Researcher: The binder covers a patch of beta sheet and its flanking, positively charged loops on a bacterial IS605 family transposase, orfA.

The target sequence is MMPVNKEPYQWSRHAVHAVKYNFVWCLKRRAKVLKNEIANRLEQVLFDVADEHDWEIGSLAIRPDHVHLFVQADTRHAPYQVIHRFKEKSAHVLRKEFDQLHRLPSLWTRSYFVSTTGKVSEEIVGRYIEDQS

The starting 94-residue minibinder is DIDFEIEIEIKLKNGKVEVEIKGKIKGGKIFIKSMKIKITKGKKSYQLTVAPQDPEDPDEDETEEEEEEDFEFLQKQMLEIIKEQIKEILKELQ

This is the structural model for those sequences.
């Protein structure tokens, strides 16, 4: 028999299983290469990575020289593990498919910023990121 | 280089906002190491944690100046997002 959802115990379990990250990272040398077909392909790859890990992208903004990603992941992964999966796969795929990207020594910088939120409206964050694009 | 830690508490009618910022001032510029923001009203609590995450190894393909410029750029992008999040949280708590 499934427990009825109505009390603090249910909230505790949901909080432990949901982690939301807001990442921002940029191109090596801040090269402005994320345009047109490259940007479209990047979007596909990022969503594929999220699907592979059962993570949910809440908002994504791709600018010519940097990326904003709002993603719900699981508590089994630290932030550096989450973003490394996005960076590693996207760099591999994009550099293989677009010769011009080989002029960079690597696609992404190694640094990034992350924000973790303990009850922040996803709607607000998504709206802001989309407005900045 | 000057290390700093700032702690701010702002009282609200039925709660408070607590901000802790740790960072470094270098060349007249601010480099945040961590920022924690806790907003409490009644039984509700919101917590935001912001930090740069650099790999342990230096980037062989960038100069120190380039790494600092990237850091400053990313810091600005993240702070704009955090500012809007705080505004909406405070609006919701009114």
């Amino acid at each position: 028999m499934m427990p009825v959802n109505k009390e603090p115990y249910q909230w505790s379990r949901h909080a432990v299983h949901a982690v939301k990250y807001n990442f921002v990272w940029c191109l090596k040398r801040r090269a402005k290469v994320l345009k047109n077909e490259i940007a479209n392909r990047l979007e596909q790859v990022l969503f594929d990575v999220a699907d592979e890990h059962d993570w949910e992208i809440g908002s994504l903004a791709i600018r010519p020289d940097h990326v904003h990603l709002f993603v719900q992941a699981d508590t089994r992964h630290a932030p550096y593990q989450v973003i490394h999966r996005f960076k590693e796969k996207s760099a591999h795929v994009l550099r293989k498919e677009f010769d011009q990207l080989h002029r960079l020594p690597s696609l992404w910088t190694r640094s990034y910023f992350v924000s973790t939120t303990g009850k922040v409206s996803e709607e607000i964050v998504g709206r802001y990121i989309e407005d900045q694009s | 280089d000057i290390d700093f830690e700032i702690e701010i508490e702002i009282k609200l009618k039925n709660g408070k906002v607590e901000v802790e910022i740790k960072g470094k001032i270098k060349g007249g510029k601010i480099f945040i190491k961590s920022m924690k923001i806790k907003i409490t009203k009644g039984k509700k609590s919101y917590q935001l944690t912001v930090a740069p995450q650099d790999p342990e190894d230096p980037d062989e393909d960038e100069t120190e100046e380039e790494e600092e410029e990237d850091f400053e750029f990313l810091q600005k992008q993240m702070l704009e997002i955090i500012k809007e999040q705080i505004k909406e949280i405070l609006k919701e708590l009114q």

How do they fit together?

Modeller: All structures and outcomes here are computed, not measured, so real binding may differ. The binder's fourth strand pairs with the target's Y112 to G118 strand, an acidic loop meets target K28 and R110, and a helix lies across target V24, C26 and F113.

Researcher: Binder loop residue E62 rests against target K28. What does E62T do?

Modeller: Computed binding is essentially unchanged, so the starting design remains the baseline. Threonine hydrogen-bonds to K28 while other binder residues engage target R29, perhaps offsetting the lost charge.

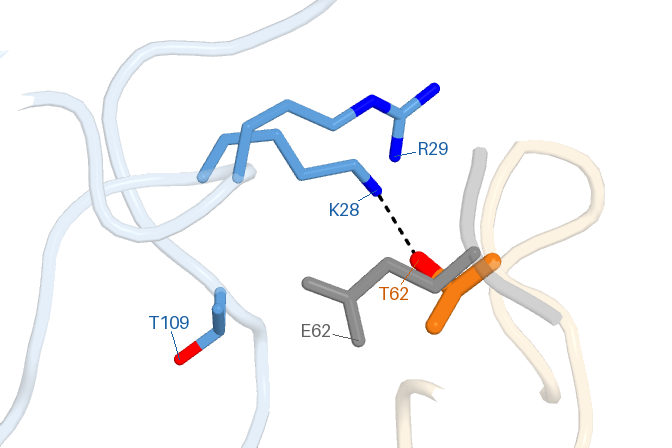
E62T, with the old side chain gray, the new one orange, and target K28, R29 and T109 blue. Each close-up shows one of several predicted models, with close polar atoms joined by dashes; the text follows the consensus of the predictions, so the two can differ.

Researcher: What about E62D with L48Y, whose strand leucine touches target T117 and V120?

Modeller: That variant is predicted to bind far worse. D62 forms a salt bridge with target K28, but Y48 moves onto target F113, and binder T49 switches backbone partner from T116 to V114. The strand pairing apparently slips out of register.

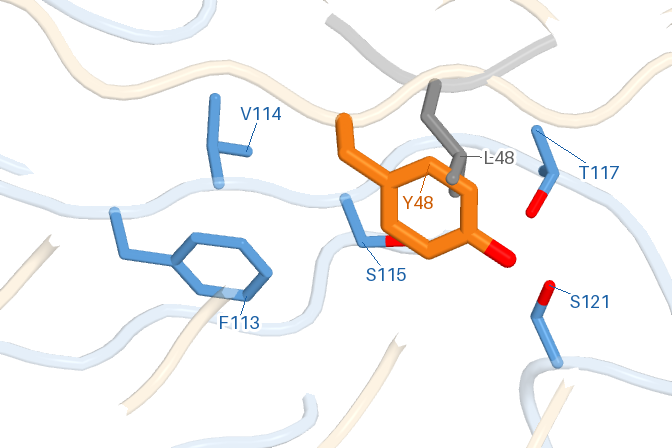
L48Y near target F113 and T117, with the old binder overlaid on the new pose.

Researcher: Strand residue S45 grazes target G118, while loop residue D59 pairs with target K28 and touches R110. And S45Q with D59Y?

Modeller: Computed binding goes down. Q45 reaches target V120, but Y59 only brushes R110. Losing the K28 salt bridge may be the cost.

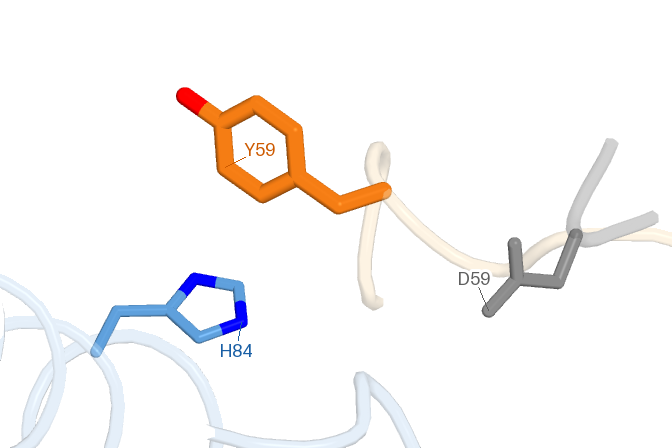
D59Y and target H84, with the old binder overlaid on the new pose.

Researcher: P52 in the strand touches target F113, and Q77 in the helix touches target V24. How does P52H with Q77R fare?

Modeller: It outperforms in silico and becomes the baseline. H52 stays against F113, and R77 reaches target H66 and H68. Replacing proline may suit the strand, or arginine's reach may help; neither is isolated.

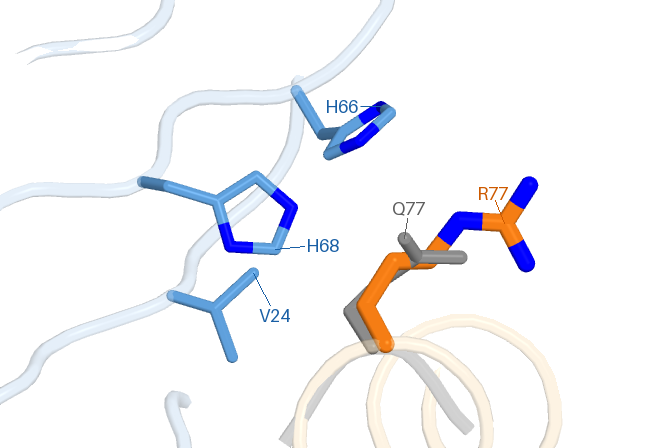
Q77R near target V24, H66 and H68, with the old binder overlaid on the new pose.

Researcher: Take H52W, beside target F113, with F73W, where the helix meets target C26, R30, D65 and H66.

Modeller: Computed binding drops sharply. W52 adds target S111 and Y112, but W73 loses C26 and binder R77 leaves H66. The two tryptophans may be too bulky.

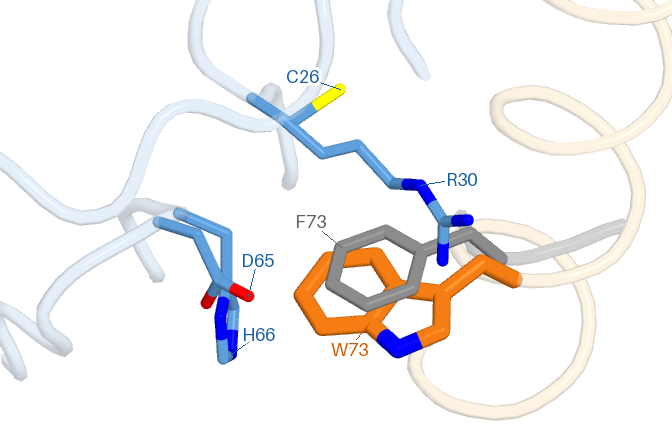
F73W among target C26, R30, D65 and H66.

Researcher: Loop residue G42 has no steady partner, and helix residue F71 lies against target F113. What of G42Y with F71L?

Modeller: The pair is expected to hurt. Y42 finds no lasting contact, and L71 still touches F113, though leucine may match that ring less well than phenylalanine.

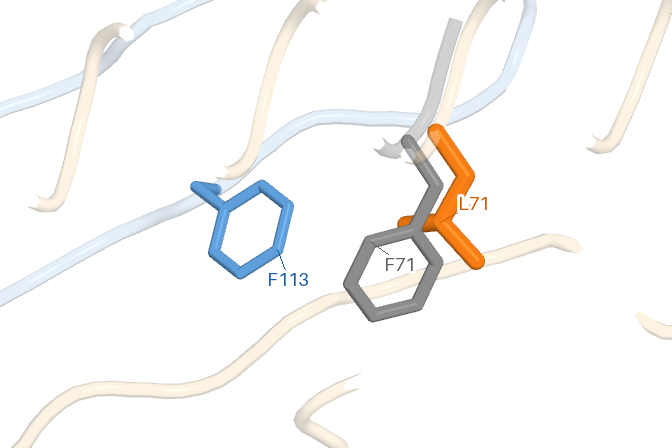
F71L beside target F113.

Researcher: And P55D, where the loop proline leans on target R110?

Modeller: It is predicted to bind about equally and is not kept. D55 gains a salt bridge to target K87 and a backbone hydrogen bond to R110, so the contacts don't explain the flat result.

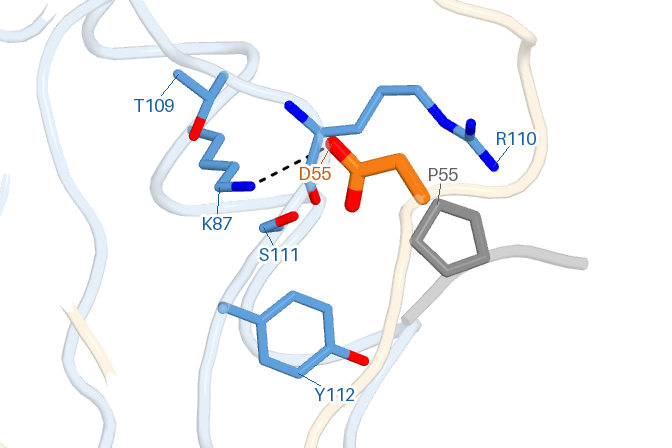
P55D near target K87 and R110.

Researcher: H52 touches target F113, and R77 touches target H66 and H68. What follows from H52K with R77Q?

Modeller: Computed binding holds level, and the baseline stays. K52 keeps F113, while Q77 touches target V24 and hydrogen-bonds to H66. This hints that the earlier gain owes more to removing proline than to adding arginine.

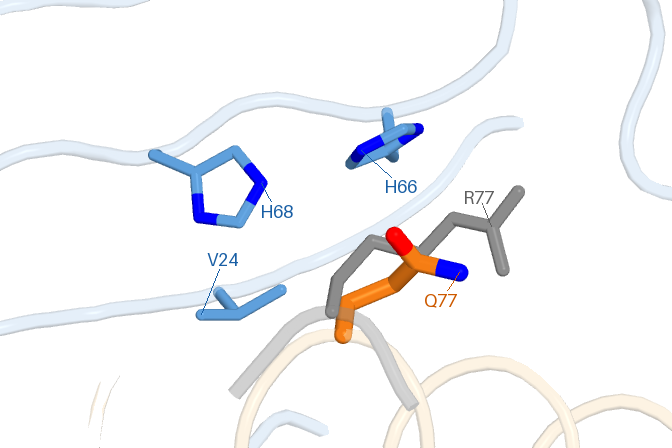
R77Q beside target V24, H66 and H68.

Researcher: Suppose F71L, at target F113, accompanies R77Y, at those same histidines.

Modeller: The variant underperforms in silico. Both positions keep their partners, but binder D59 loses its salt bridge to target K28. The recurring F71L is a suspect, though it never appears alone.

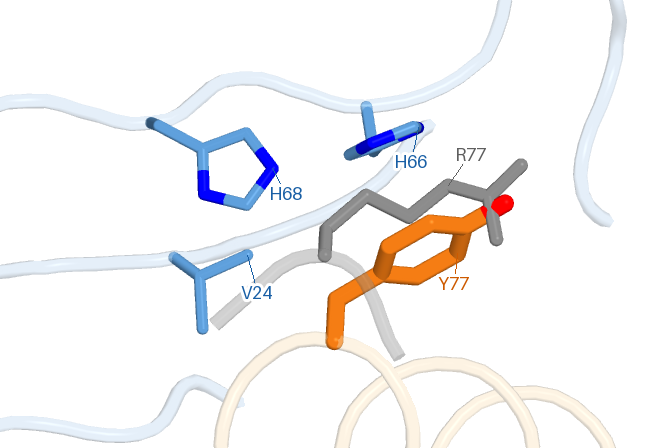
R77Y beside target V24, H66 and H68.

Researcher: D59 contacts target K28 and R110, and helix residue Q75 touches target F113. How about D59E with Q75M?

Modeller: It is predicted to bind worse. Those contacts persist, although binder D70 leaves target C26. The cause is unclear.

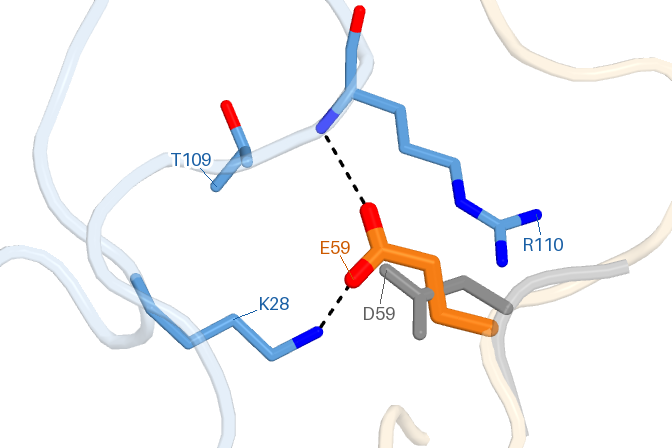
D59E near target K28, T109 and R110.

Researcher: Y46 in the strand touches target K119, and M78 in the helix spans target N22, V24 and F113 to S115. What do Y46M and M78T do?

Modeller: Computed binding goes up, and both are carried forward. M46 touches target G118 as well as K119, while T78 keeps only F113. Elsewhere, binder K36 pairs with target E130. A smaller residue at 78 may let the helix settle better, but either substitution could be responsible.

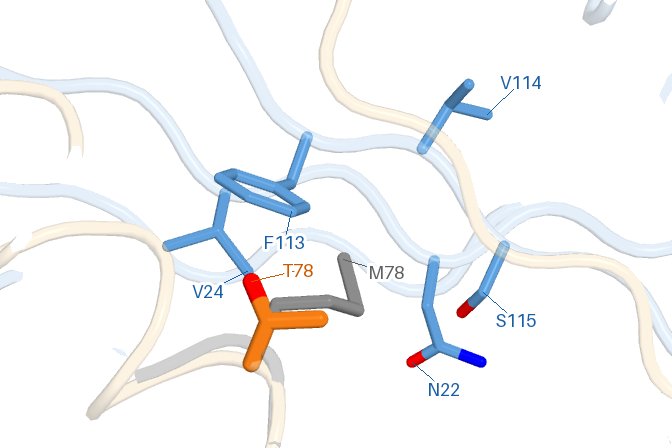
M78T among target N22, V24 and F113 to S115.

Researcher: Q47 bonds to the backbone of target G118, and loop residue D61 touches target P105. And Q47Y with D61F?

Modeller: They are expected to hurt. Y47 preserves the backbone bond, but F61 has no stable partner. A hydrophobic ring probably suits this charged region poorly.

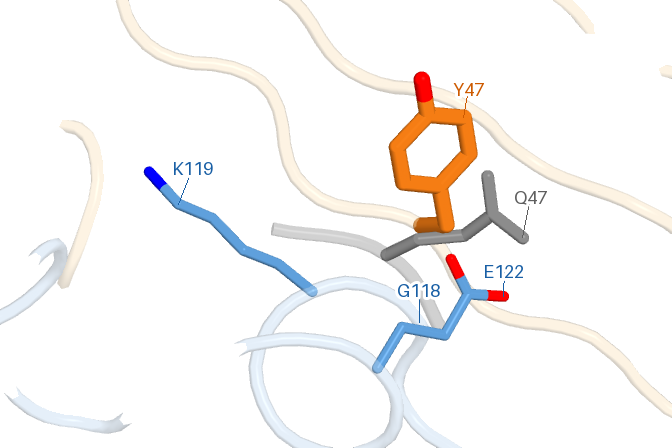
Q47Y near target G118, K119 and E122.

Researcher: What about K36A, at the third strand's salt bridge to target E130, with R77M, now against target H66?

Modeller: The variant underperforms badly in silico. A36 loses the bridge, while M77 keeps H66 and gains a backbone hydrogen bond to target Y128. Binder T49 pairs with target V114, suggesting the strand has slipped again.

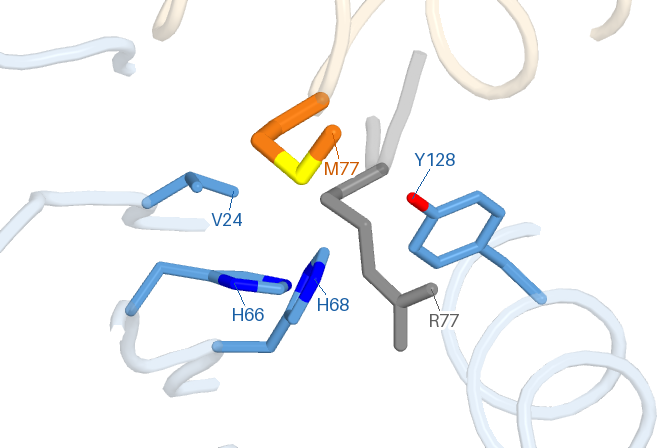
R77M with target V24, H66, H68 and Y128.

Researcher: T49 pairs with the backbone of target T116, and helix residue L74 nestles among target V24, W25, C26 and F113. What happens with T49N and L74F?

Modeller: Computed binding falls steeply. N49 keeps its bond, but F74 trades F113 for target S111 and Y112, and binder H52 also leaves F113. The larger ring may disrupt the central packing.

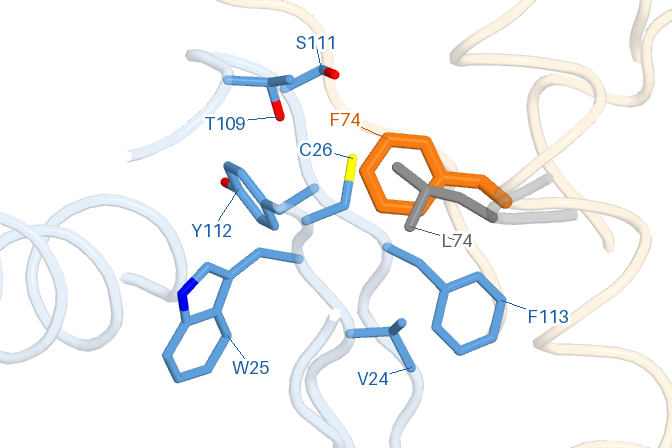
L74F among target V24 to C26 and S111 to F113.

Researcher: Loop residue D54 touches target S111. What does D54Q do?

Modeller: It is predicted to bind better and joins the baseline. Q54 still touches S111, while binder D57 gains a salt bridge to target R110 and binder D59 settles against it too. Removing one charge from an acidic loop may let its neighbours align better.

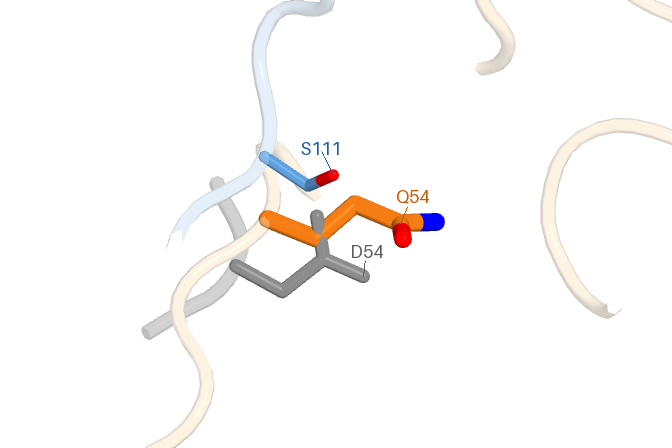
D54Q beside target S111.

Researcher: D59 now forms salt bridges with target K28 and R110, and T78 touches target F113. How does D59E with T78I compare?

Modeller: Computed binding goes down. I78 keeps F113 and E59 keeps K28, but the R110 salt bridges from binder positions 57 and 59 disappear. Both variants containing D59E fall short, so glutamate may be too long here.

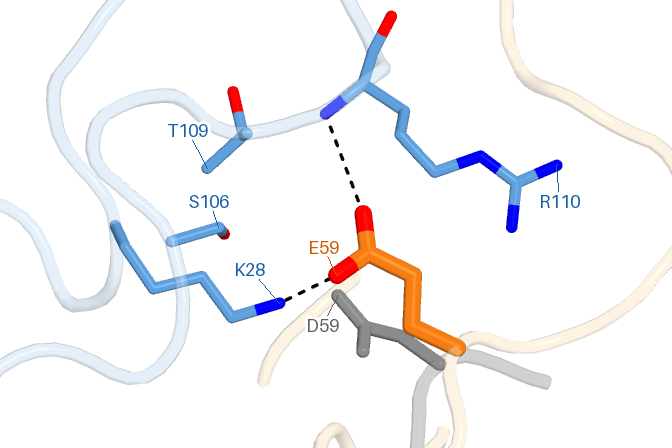
D59E with target K28, S106, T109 and R110.

Researcher: The loop backbone at P58 hydrogen-bonds to target R110, and F71 rests on target F113. What of P58E with F71V?

Modeller: This variant underperforms in silico. E58 hardly reaches R110, and V71 only skims target S111 and F113. Both loop shape and aromatic packing plausibly suffer.

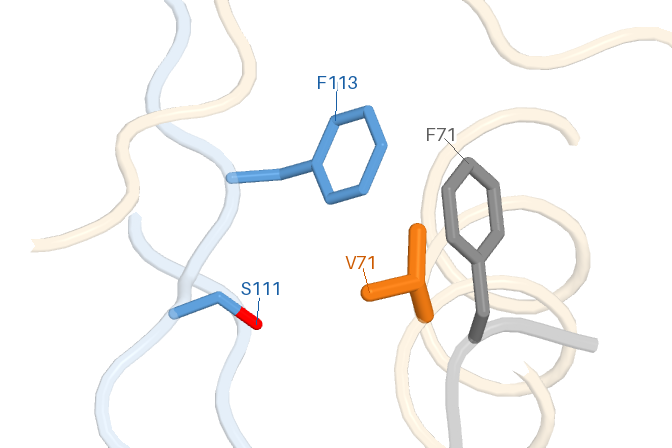
F71V near target S111 and F113.

Researcher: Consider L74F, between target V24 to C26, Y112 and F113, with Q85Y, whose helix glutamine hydrogen-bonds to target S115.

Modeller: It is predicted to bind far worse. The binder cannot be placed reliably, so new contacts cannot be read, but the result fits phenylalanine being too large at 74.

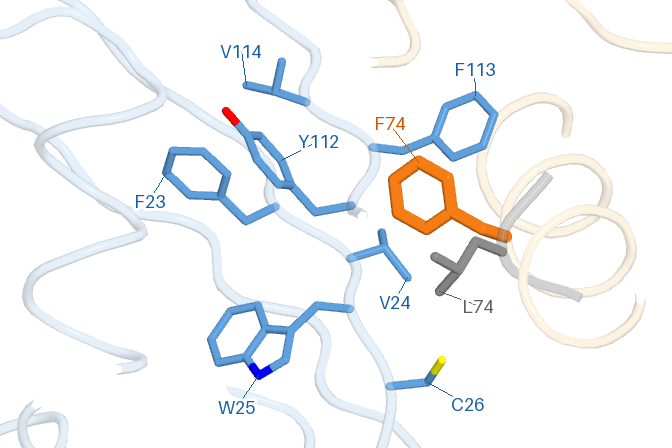
L74F near target V24, W25, C26 and F113, with the variant overlaid on the earlier design's pose.

Researcher: Which design comes out best overall?

Modeller: The one carrying Y46M, P52H, D54Q, Q77R and M78T. It is predicted to bind far better than the start, with a confidently modelled interface.

Its sequence is DIDFEIEIEIKLKNGKVEVEIKGKIKGGKIFIKSMKIKITKGKKSMQLTVAHQQPEDPDEDETEEEEEEDFEFLQKRTLEIIKEQIKEILKELQ

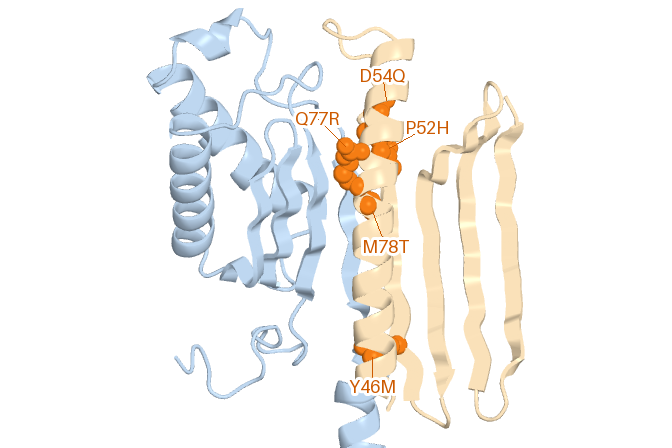
The final complex, with the target pale blue, the binder pale orange and side chains that differ from the start as orange spheres.

Researcher: What does this target want from a binder?

Modeller: The predictions favor a strand held in register, with the backbones of binder 47, 49, 51 and 53 pairing with target G118, T116, V114 and Y112. Histidine or lysine appears preferable to proline at binder 52.

On the helix, they favor F71 against target F113, F73 against target C26, and leucine at 74 between those target residues. Position 77 seems to accept arginine or glutamine, and a small threonine at 78 does well alongside M46.

In the loop, they favor aspartates at 57 and 59 facing target R110 and K28, with neutral glutamine at 54. They disfavor variants that enlarge 73 or 74, shrink 71, put aromatics at 59 or 61, or shift the strand, although those lessons rest on paired substitutions.